The target was a CDI immunity protein domain-containing protein from Streptomyces, possibly a single domain of it. Its site combined helices, strands and loops, and the binder was an antibody Fv.

Target sequence: MKIADHFQELWSPSLGASRGSVRDSLAGSSYDDEREIVQYLLSGHDLFNIMGSSDDVLGSGRTIMGGDSVYSDGEWVWRGDLCFYVRTYHVTLPPEFLERIRAFDYVMPTEDLPSLMEIARKLRTQL

Starting Fv: VH: EVQLQQSGAELVKPGASVKLSCTASGFTDEFSFMHWVKQRPEQGLEWIGRIALYVGIAKYDPKFQGKATITADTSSNTAYLQLSSLTSEDTAVYYCARSYGDLYWGQGTTLTVSS VL: DIVLTQSQKFMSTSVGDRVSVTCKASQNLSRFLAWYQQKPGQSPKALIYSASKRLSGVPDRFTGSGSGTDFTLTISNVQSEDLAEYFCQQEMLLPHTFGGGTKLEIK

Structure prediction before any mutation:
């Protein structure tokens, strides 16, 4: 299990070393395929589906519906607000994750329920 | 100001289908979900499902698989709940709900299934 | 599905009292539980999310507490307008199940 948005502001330090601050991973421009990447992120398998909103950790005063949710593609996990940070601030994603998304032609891979439940179990005690 | 406006009350016969609507106004977020909830006096509140408005992907409580179909029209900011093969068990108030800072609920739509 | 149990279906109290509505979850929810108020003839209104976070416009006499499997909504200094049914809802897993409700009556 790998964390795509492993920034110190977004994930507990108990889940390992972060990529540092989200502020240090802002690109100057969007990915050419940003729309397709965002669609992939929004299509993730639900590990936790949180109804409430999260706050924008970069201080705009905006809130993100379902931002505390956690999604997975079977190998990677990410928060529900990752798509907001990608679209709004051009937050960079790990190269390995981007390679995986593009290799699947932006189509969410099918995963079996037991595999997803095991990932959720590992994360549940850390939320 | 933000609003969720639901369609009017419906009286329908068993076996028919109905399509309820929920129109959002005043919301500026683009990564949003619309939830649907069923309420009956003795059965309480039941979450039916939700749709991710940006991508049009819906997810359901297994109890409502085959009964409910959730869709959206982003050009009109409207989500829909279609209920098929109606029975008396479908008589209820149906709510839509969407988060925007606070959690907002529509006013509810009363569906009566009667012969 | 996660089962939420509100063991008291009905509670009776007086203006000025303090009352606690409880909710027990069949699984660990961490902090992901919400509380709703529904007055007769009205839509549900969210009071609390993330176990203890009060929504805007909700009086501070409403407080939420707990984590894991045991959660409490406390209403201090009960007012006559608090006559309602109170529901918990788990916000963590699909389907988002609700408790059976607790009807609060004011003498």
């Amino acid at each position: 299990m790998k964390i795509a948005d492993h920034f110190q502001e977004l994930w507990s330090p108990s889940l390992g070393a972060s990529r540092g601050s989200v502020r240090d991973s802002l690109a100057g421009s969007s990915y050419d395929d940003e729309r397709e990447i965002v669609q992939y992120l929004l299509s993730g398998h639900d590990l936790f589906n949180i109804m409430g909103s999260s706050d924008d950790v970069l201080g705009s005063g905006r809130t993100i519906m379902g931002g505390d949710s956690v999604y997975s593609d079977g190998e990677w996990v990410w928060r529900g607000d990752l798509c907001f940070y990608v679209r709004t601030y051009h937050v960079t994603l790990p190269p390995e994750f981007l390679e995986r998304i593009r290799a699947f032609d932006y189509v969410m891979p099918t995963e079996d329920l037991p595999s997803l439940m095991e990932i959720a179990r590992k994360l549940r005690t850390q939320l | 100001e933000v609003q969720l406006q639901q369609s009017g009350a419906e009286l329908v016969k068993p076996g028919a289908s109905v399509k309820l609507s929920c129109t959002a106004s005043g919301f500026t977020d683009e990564f949003s979900f619309m939830h649907w909830v069923k309420q009956r006096p003795e059965q309480g509140l039941e979450w039916i499902g939700r749709i991710a408005l940006y991508v049009g992907i819906a997810k359901y409580d297994p109890k409502f698989q085959g009964k409910a179909t959730i869709t959206a029209d982003t050009s009109s900011n409207t989500a829909y709940l279609q209920l098929s093969s109606l029975t008396s068990e479908d008589t209820a108030v149906y709510y839509c709900a969407r988060s925007y800072g606070d959690l907002y609920w529509g006013q509810g739509t009363t569906l009566t299934v009667s012969s | 599905d996660i089962v939420l149990t509100q063991s008291q279906k009905f509670m009776s109290t007086s203006v000025g009292d303090r009352v606690s509505v409880t909710c027990k979850a069949s699984q660990n929810l961490s902090r992901f539980l919400a509380w709703y108020q529904q007055k007769p003839g009205q839509s549900p209104k969210a009071l609390i999310y993330s176990a203890s976070k009060r929504l805007s416009g909700v009086p501070d006499r409403f407080t939420g507490s707990g984590s894991g499997t045991d959660f409490t909504l406390t209403i201090s200094n009960v007012q006559s307008e608090d006559l309602a049914e109170y529901f918990c809802q788990q916000e963590m897993l699909l389907p988002h199940t609700f408790g059976g409700g607790t009807k609060l009556e004011i003498k």

Numbering is sequential along each chain. Antibody residues are marked heavy or light, and all others belong to the target. Initially, the heavy chain met the helical patch around Leu42 and Arg87 and the strand residue Asp46, while the light chain reached Phe48, Asn49 and Arg124.

All structures and outcomes here came from prediction, and no affinity was measured. Each variant was compared with the template, the best design up to that point.

## Variant 1

Heavy Glu30Leu + heavy Gly101Asp came out behind in the prediction. Heavy Glu30 had formed a salt bridge with Arg87, which leucine could not replace, and heavy Asp101 only grazed Thr63. The lost charge pair was a plausible cause, though neither replacement was tested alone.

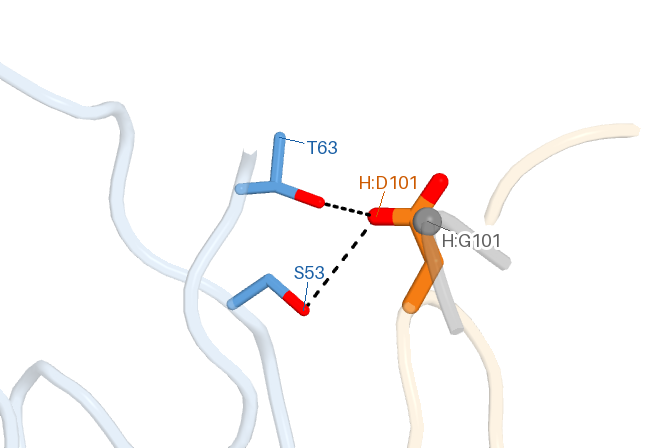
Heavy Gly101Asp near Ser53 and Thr63, with the old residue gray, the new one orange and the target's residues blue. Here and below, any dashes link polar atoms that lie close in one sampled model; some don't hold up in repeat predictions, and the text doesn't count them.

## Variant 2

Heavy Phe31Tyr + heavy Tyr54Phe was predicted to diminish binding sharply. Heavy Phe31 had nestled among Val38, Leu42, Cys83, Phe84 and Arg87. Tyrosine hydrogen-bonded to Arg87 but lost Cys83 and Phe84, suggesting that a hydroxyl suited this largely nonpolar patch poorly. New contacts from heavy Phe54 to Gln39 and Leu42 did not rescue the pair.

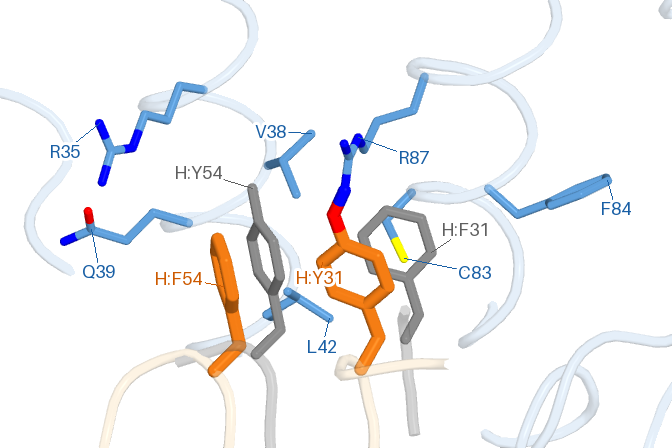
Heavy Phe31Tyr + heavy Tyr54Phe among Val38, Gln39, Leu42, Cys83, Phe84 and Arg87.

## Variant 3

Heavy Arg98Gln + light Ser30Asp was far less likely to bind, by the model. Light Ser30 had hydrogen-bonded to the Leu127 backbone, while heavy Arg98 had no consistent target partner. The variant could not be placed reliably, so contacts could not explain the drop.

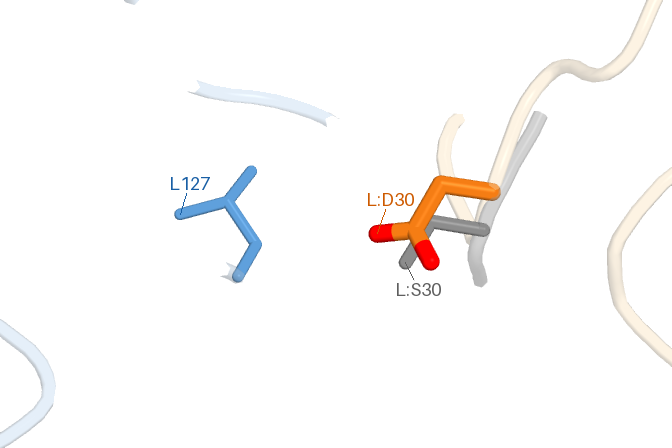
Light Ser30Asp beside Leu127.

## Variant 4

Heavy Asp102Leu + light Leu94Asn was predicted to boost binding greatly and became the template. Heavy Leu102 brushed Met51, where aspartate had made no lasting contact. Light Asn94 gave up leucine's packing against Asn49 and only skimmed Asp46 and Glu111.

The Fv also shifted, bringing heavy Tyr54 onto Val38 and letting heavy Lys59 hydrogen-bond to the Ser43 and Gly44 backbones. The gain may have reflected this repositioning, or the removal of a charge near nonpolar Met51.

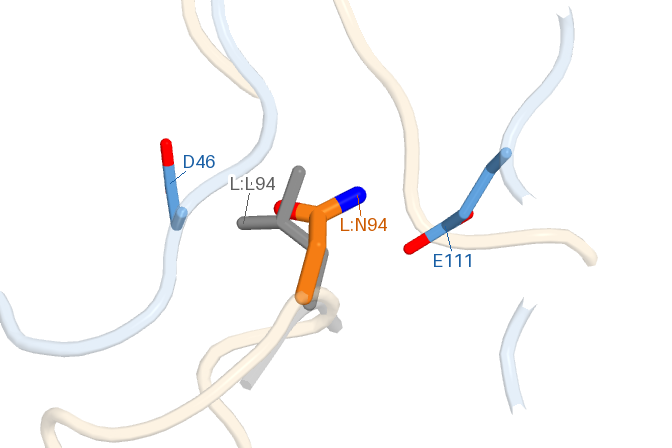
Light Leu94Asn near Asp46 and Glu111, with the old binder laid onto the new pose.

## Variant 5

Heavy Tyr100Trp + heavy Leu102Tyr fell far behind in the prediction. Heavy Tyr100 had rested against Met65, Gly66 and Tyr71, but tryptophan kept only Met65. Heavy Tyr102, like leucine, hardly reached Met51. The larger rings may have fitted this loop poorly.

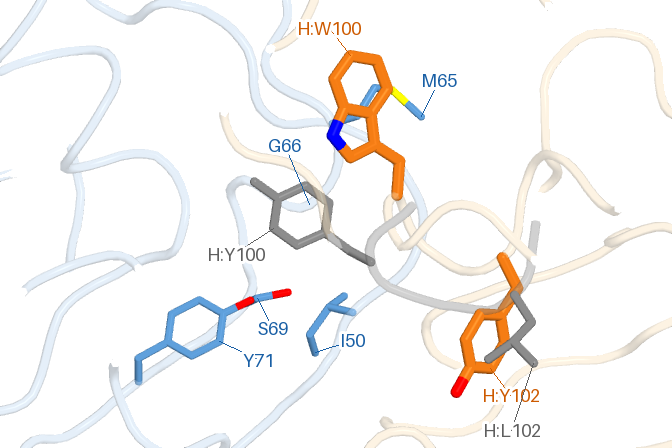
Heavy Tyr100Trp + heavy Leu102Tyr with Ile50, Met65, Gly66 and Tyr71.

## Variant 6

Heavy Arg50Leu + light Asn28Lys was predicted to be severely damaging, and no dependable pose emerged. Heavy Arg50 had formed a salt bridge with Asp46, and light Asn28 had contacted Arg124. Removing that bridge and placing a positive charge near an arginine could each have contributed.

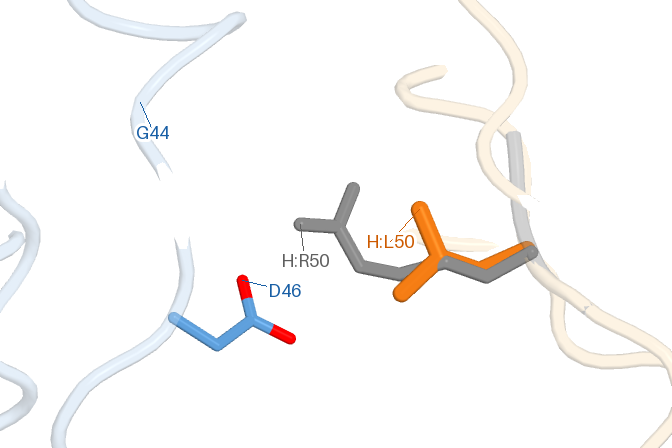
Heavy Arg50Leu near Gly44 and Asp46, with the variant laid onto the template's pose.

## Variant 7

With heavy Gly101Ile + light Glu91Asn, the Fv was much less likely to bind, by the model. Heavy Gly101 had lain at the edge of Met51, and light Glu91 had held Asn49 through packing and a backbone hydrogen bond. Branched isoleucine might have crowded the loop, but the new pose was too uncertain to tell.

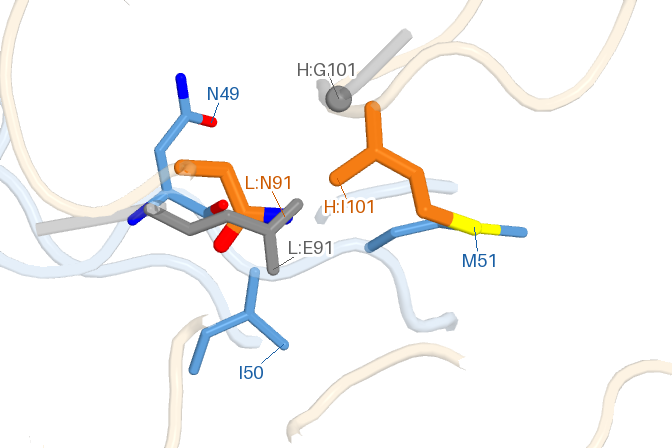
Light Glu91Asn + heavy Gly101Ile beside Asn49, Ile50 and Met51.

## Variant 8

Heavy Ser99Gly + light Leu93Gly came out ahead in the prediction and was carried forward. Heavy position 99 remained marginal to Met65. Light Gly93 lost leucine's packing with Leu47, Leu116 and Met117 but kept the backbone hydrogen bond to Leu47. Meanwhile, light Ile2 reached Met117, light Gln27 bonded to Arg121 and light Met92 met Ala120. Removing bulk may have let these neighbours settle against the helix.

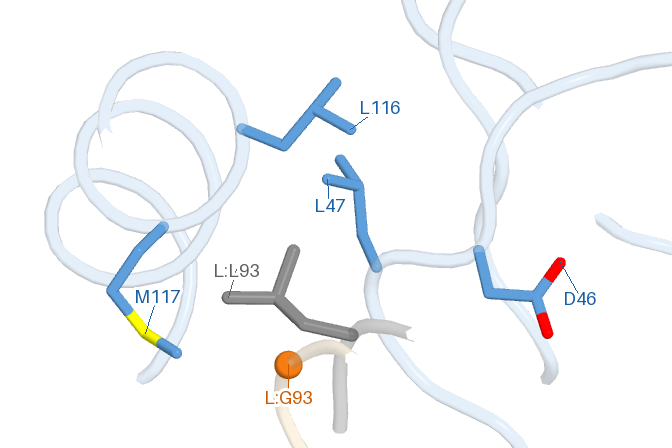
Light Leu93Gly with Asp46, Leu47, Leu116 and Met117.

## Variant 9

Heavy Tyr100Gly + light His96Phe was predicted to be advantageous and became the template. Heavy Gly100 traded the ring's contacts with Met65, Gly66 and Tyr71 for backbone hydrogen bonds to Asn49 and Met51, while heavy Phe27 and heavy Ser32 picked up Met65. Light Phe96 lay against Asp46 and Asn49 without histidine's hydrogen bonds. Closer backbone pairing perhaps helped, although neither replacement was isolated.

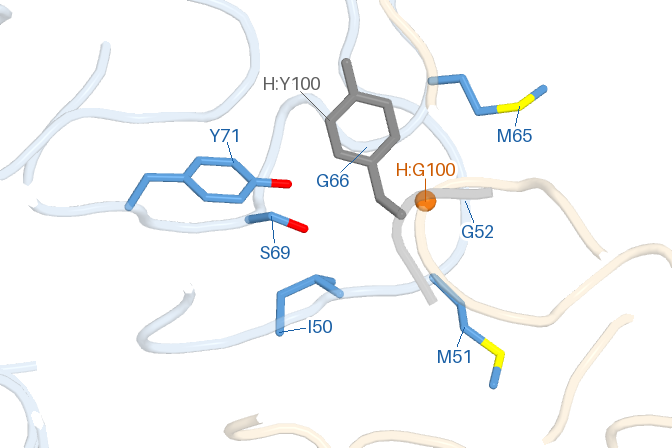
Heavy Tyr100Gly near Met51, Gly52, Met65, Gly66 and Tyr71.

## Variant 10

Heavy Ala52Glu + heavy Gly100Tyr was predicted to be tolerated, with no clear gain, so the template stayed. Heavy Glu52 touched Leu42 as alanine had. The restored tyrosine recovered Met65, Gly66 and Tyr71 but lost the backbone bond to Met51. The two arrangements may have roughly balanced, which cautioned against crediting glycine alone for the previous gain.

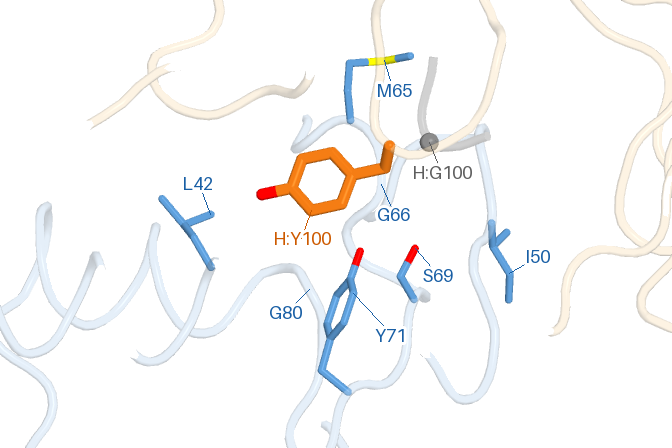
Heavy Gly100Tyr with Ile50, Met65, Gly66 and Tyr71.

## Variant 11

Heavy Phe31Ala + heavy Gly99Ser was predicted to diminish binding greatly. Alanine made only glancing contacts around the patch that heavy Phe31 had filled, and heavy Ser99 lost glycine's backbone hydrogen bond with Gly52. Both the vacated nonpolar surface and the disrupted pairing probably mattered.

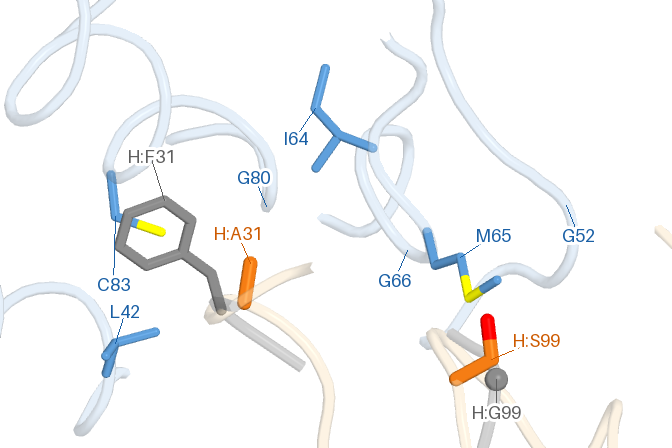
Heavy Phe31Ala + heavy Gly99Ser near Leu42, Gly52, Met65 and Cys83.

## Variant 12

Heavy Phe33Tyr + heavy Arg50Lys came out about level in the prediction and was not kept. Heavy Tyr33 retained the ring's contacts with Leu42 and Tyr71 and added a hydrogen bond to the Leu42 backbone. Heavy Lys50 preserved the Asp46 salt bridge, suggesting that positive charge mattered more there than arginine's shape.

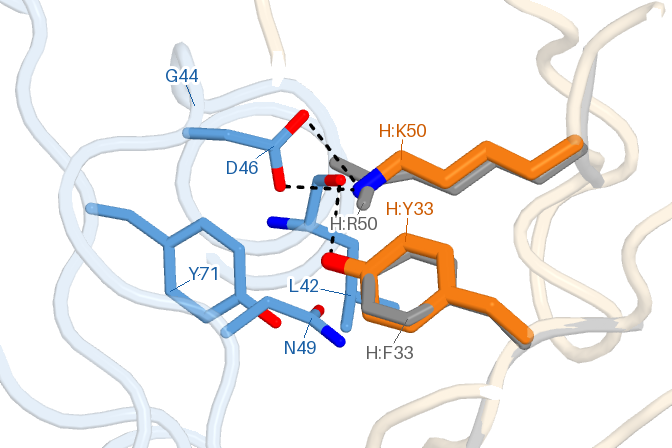
Heavy Phe33Tyr + heavy Arg50Lys with Leu42, Asp46 and Tyr71.

## Variant 13

Heavy Tyr104Gln + light Ala34Thr left the Fv less likely to bind, by the model. Before and after, these positions only grazed Met65 and Met51, respectively, so their own contacts explained little. The effect may have been indirect, since heavy Phe27 and heavy Ser32 lost Met65 and heavy Tyr54 lost Leu42.

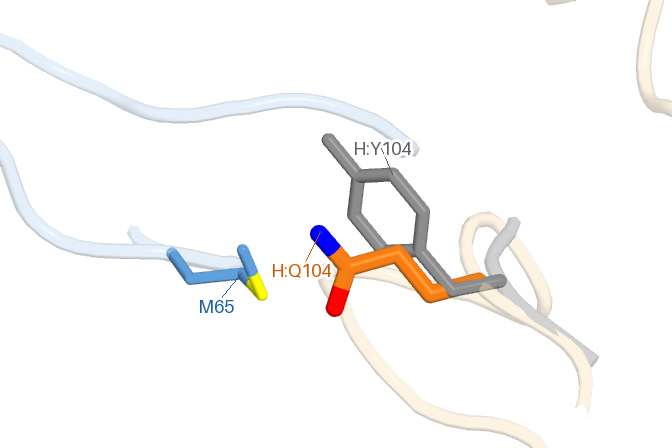
Heavy Tyr104Gln beside Met65.

## Variant 14

Light Asn28Thr + light Asn94Glu was predicted to be damaging. Light Thr28 kept little of asparagine's contact with Arg124. Light Asn94 had hydrogen-bonded to the Asp46 backbone, whereas glutamate brought a negative charge against that acidic residue. Repulsion was a likely contributor.

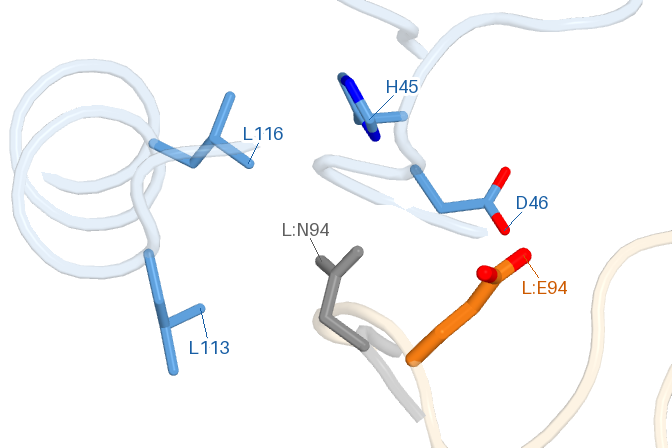
Light Asn94Glu near His45, Asp46, Leu113 and Leu116.

## Variant 15

Heavy Phe27Leu + heavy Gly100Ile came out behind the template in the prediction. Heavy Leu27 lost the ring's contact with Met65. Heavy Ile100 kept the Asn49 bond and touched Gly66, but its backbone pairing with Met51 disappeared, as did that of heavy Gly99 with Gly52. Unlike tyrosine, isoleucine did not reach Met65 or Tyr71, perhaps leaving those losses uncompensated.

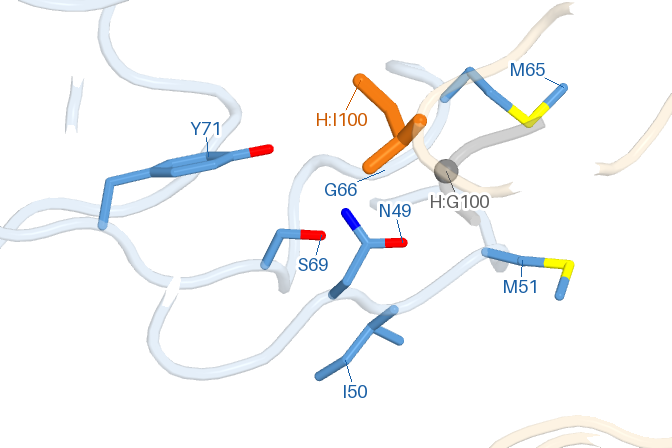
Heavy Gly100Ile with Asn49, Met51, Met65, Gly66 and Tyr71.

## The resulting design

Variant 9 was the best overall, far ahead of the start in the prediction. It carried heavy Ser99Gly + heavy Tyr100Gly + heavy Asp102Leu + light Leu93Gly + light Leu94Asn + light His96Phe.

Final Fv: VH: EVQLQQSGAELVKPGASVKLSCTASGFTDEFSFMHWVKQRPEQGLEWIGRIALYVGIAKYDPKFQGKATITADTSSNTAYLQLSSLTSEDTAVYYCARGGGLLYWGQGTTLTVSS VL: DIVLTQSQKFMSTSVGDRVSVTCKASQNLSRFLAWYQQKPGQSPKALIYSASKRLSGVPDRFTGSGSGTDFTLTISNVQSEDLAEYFCQQEMGNPFTFGGGTKLEIK

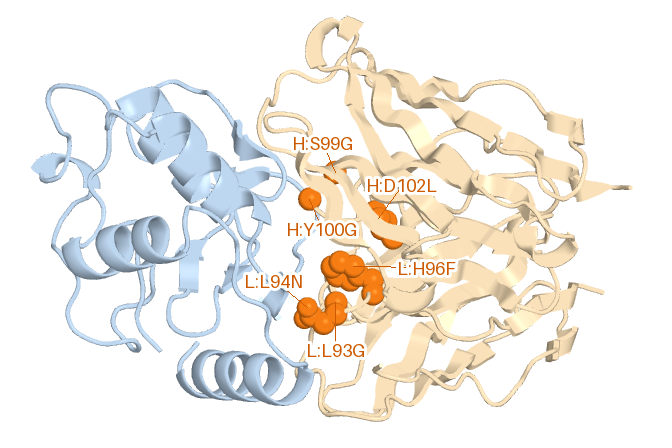
The final complex, with the target pale blue, the binder pale orange and side chains that differ from the start as orange spheres.

Because replacements came in pairs, preferences at single positions remained inferences. The predictions favored phenylalanine at heavy 31 for the patch around Leu42 and Phe84, flanked by an acid at heavy 30 for Arg87 and aromatic rings at heavy 27, 33 and 54. Around Asp46, they favored positive charges at heavy 50 and 59 and neutral, polar asparagine at light 94.

Along Asn49 to Gly52, the favored design paired backbones through heavy Gly99, heavy Gly100 and light Glu91, and surrounded Met51 with largely nonpolar side chains. Tyrosine was also tolerated at heavy 100. Glycine at light 93 accompanied new contacts with the helix bearing Met117.

The predictions disfavored variants that put an acid beside Asp46, removed the salt bridge at heavy 30 or 50, shrank or hydroxylated heavy Phe31, or introduced tryptophan at heavy 100 or isoleucine at heavy 100 or 101.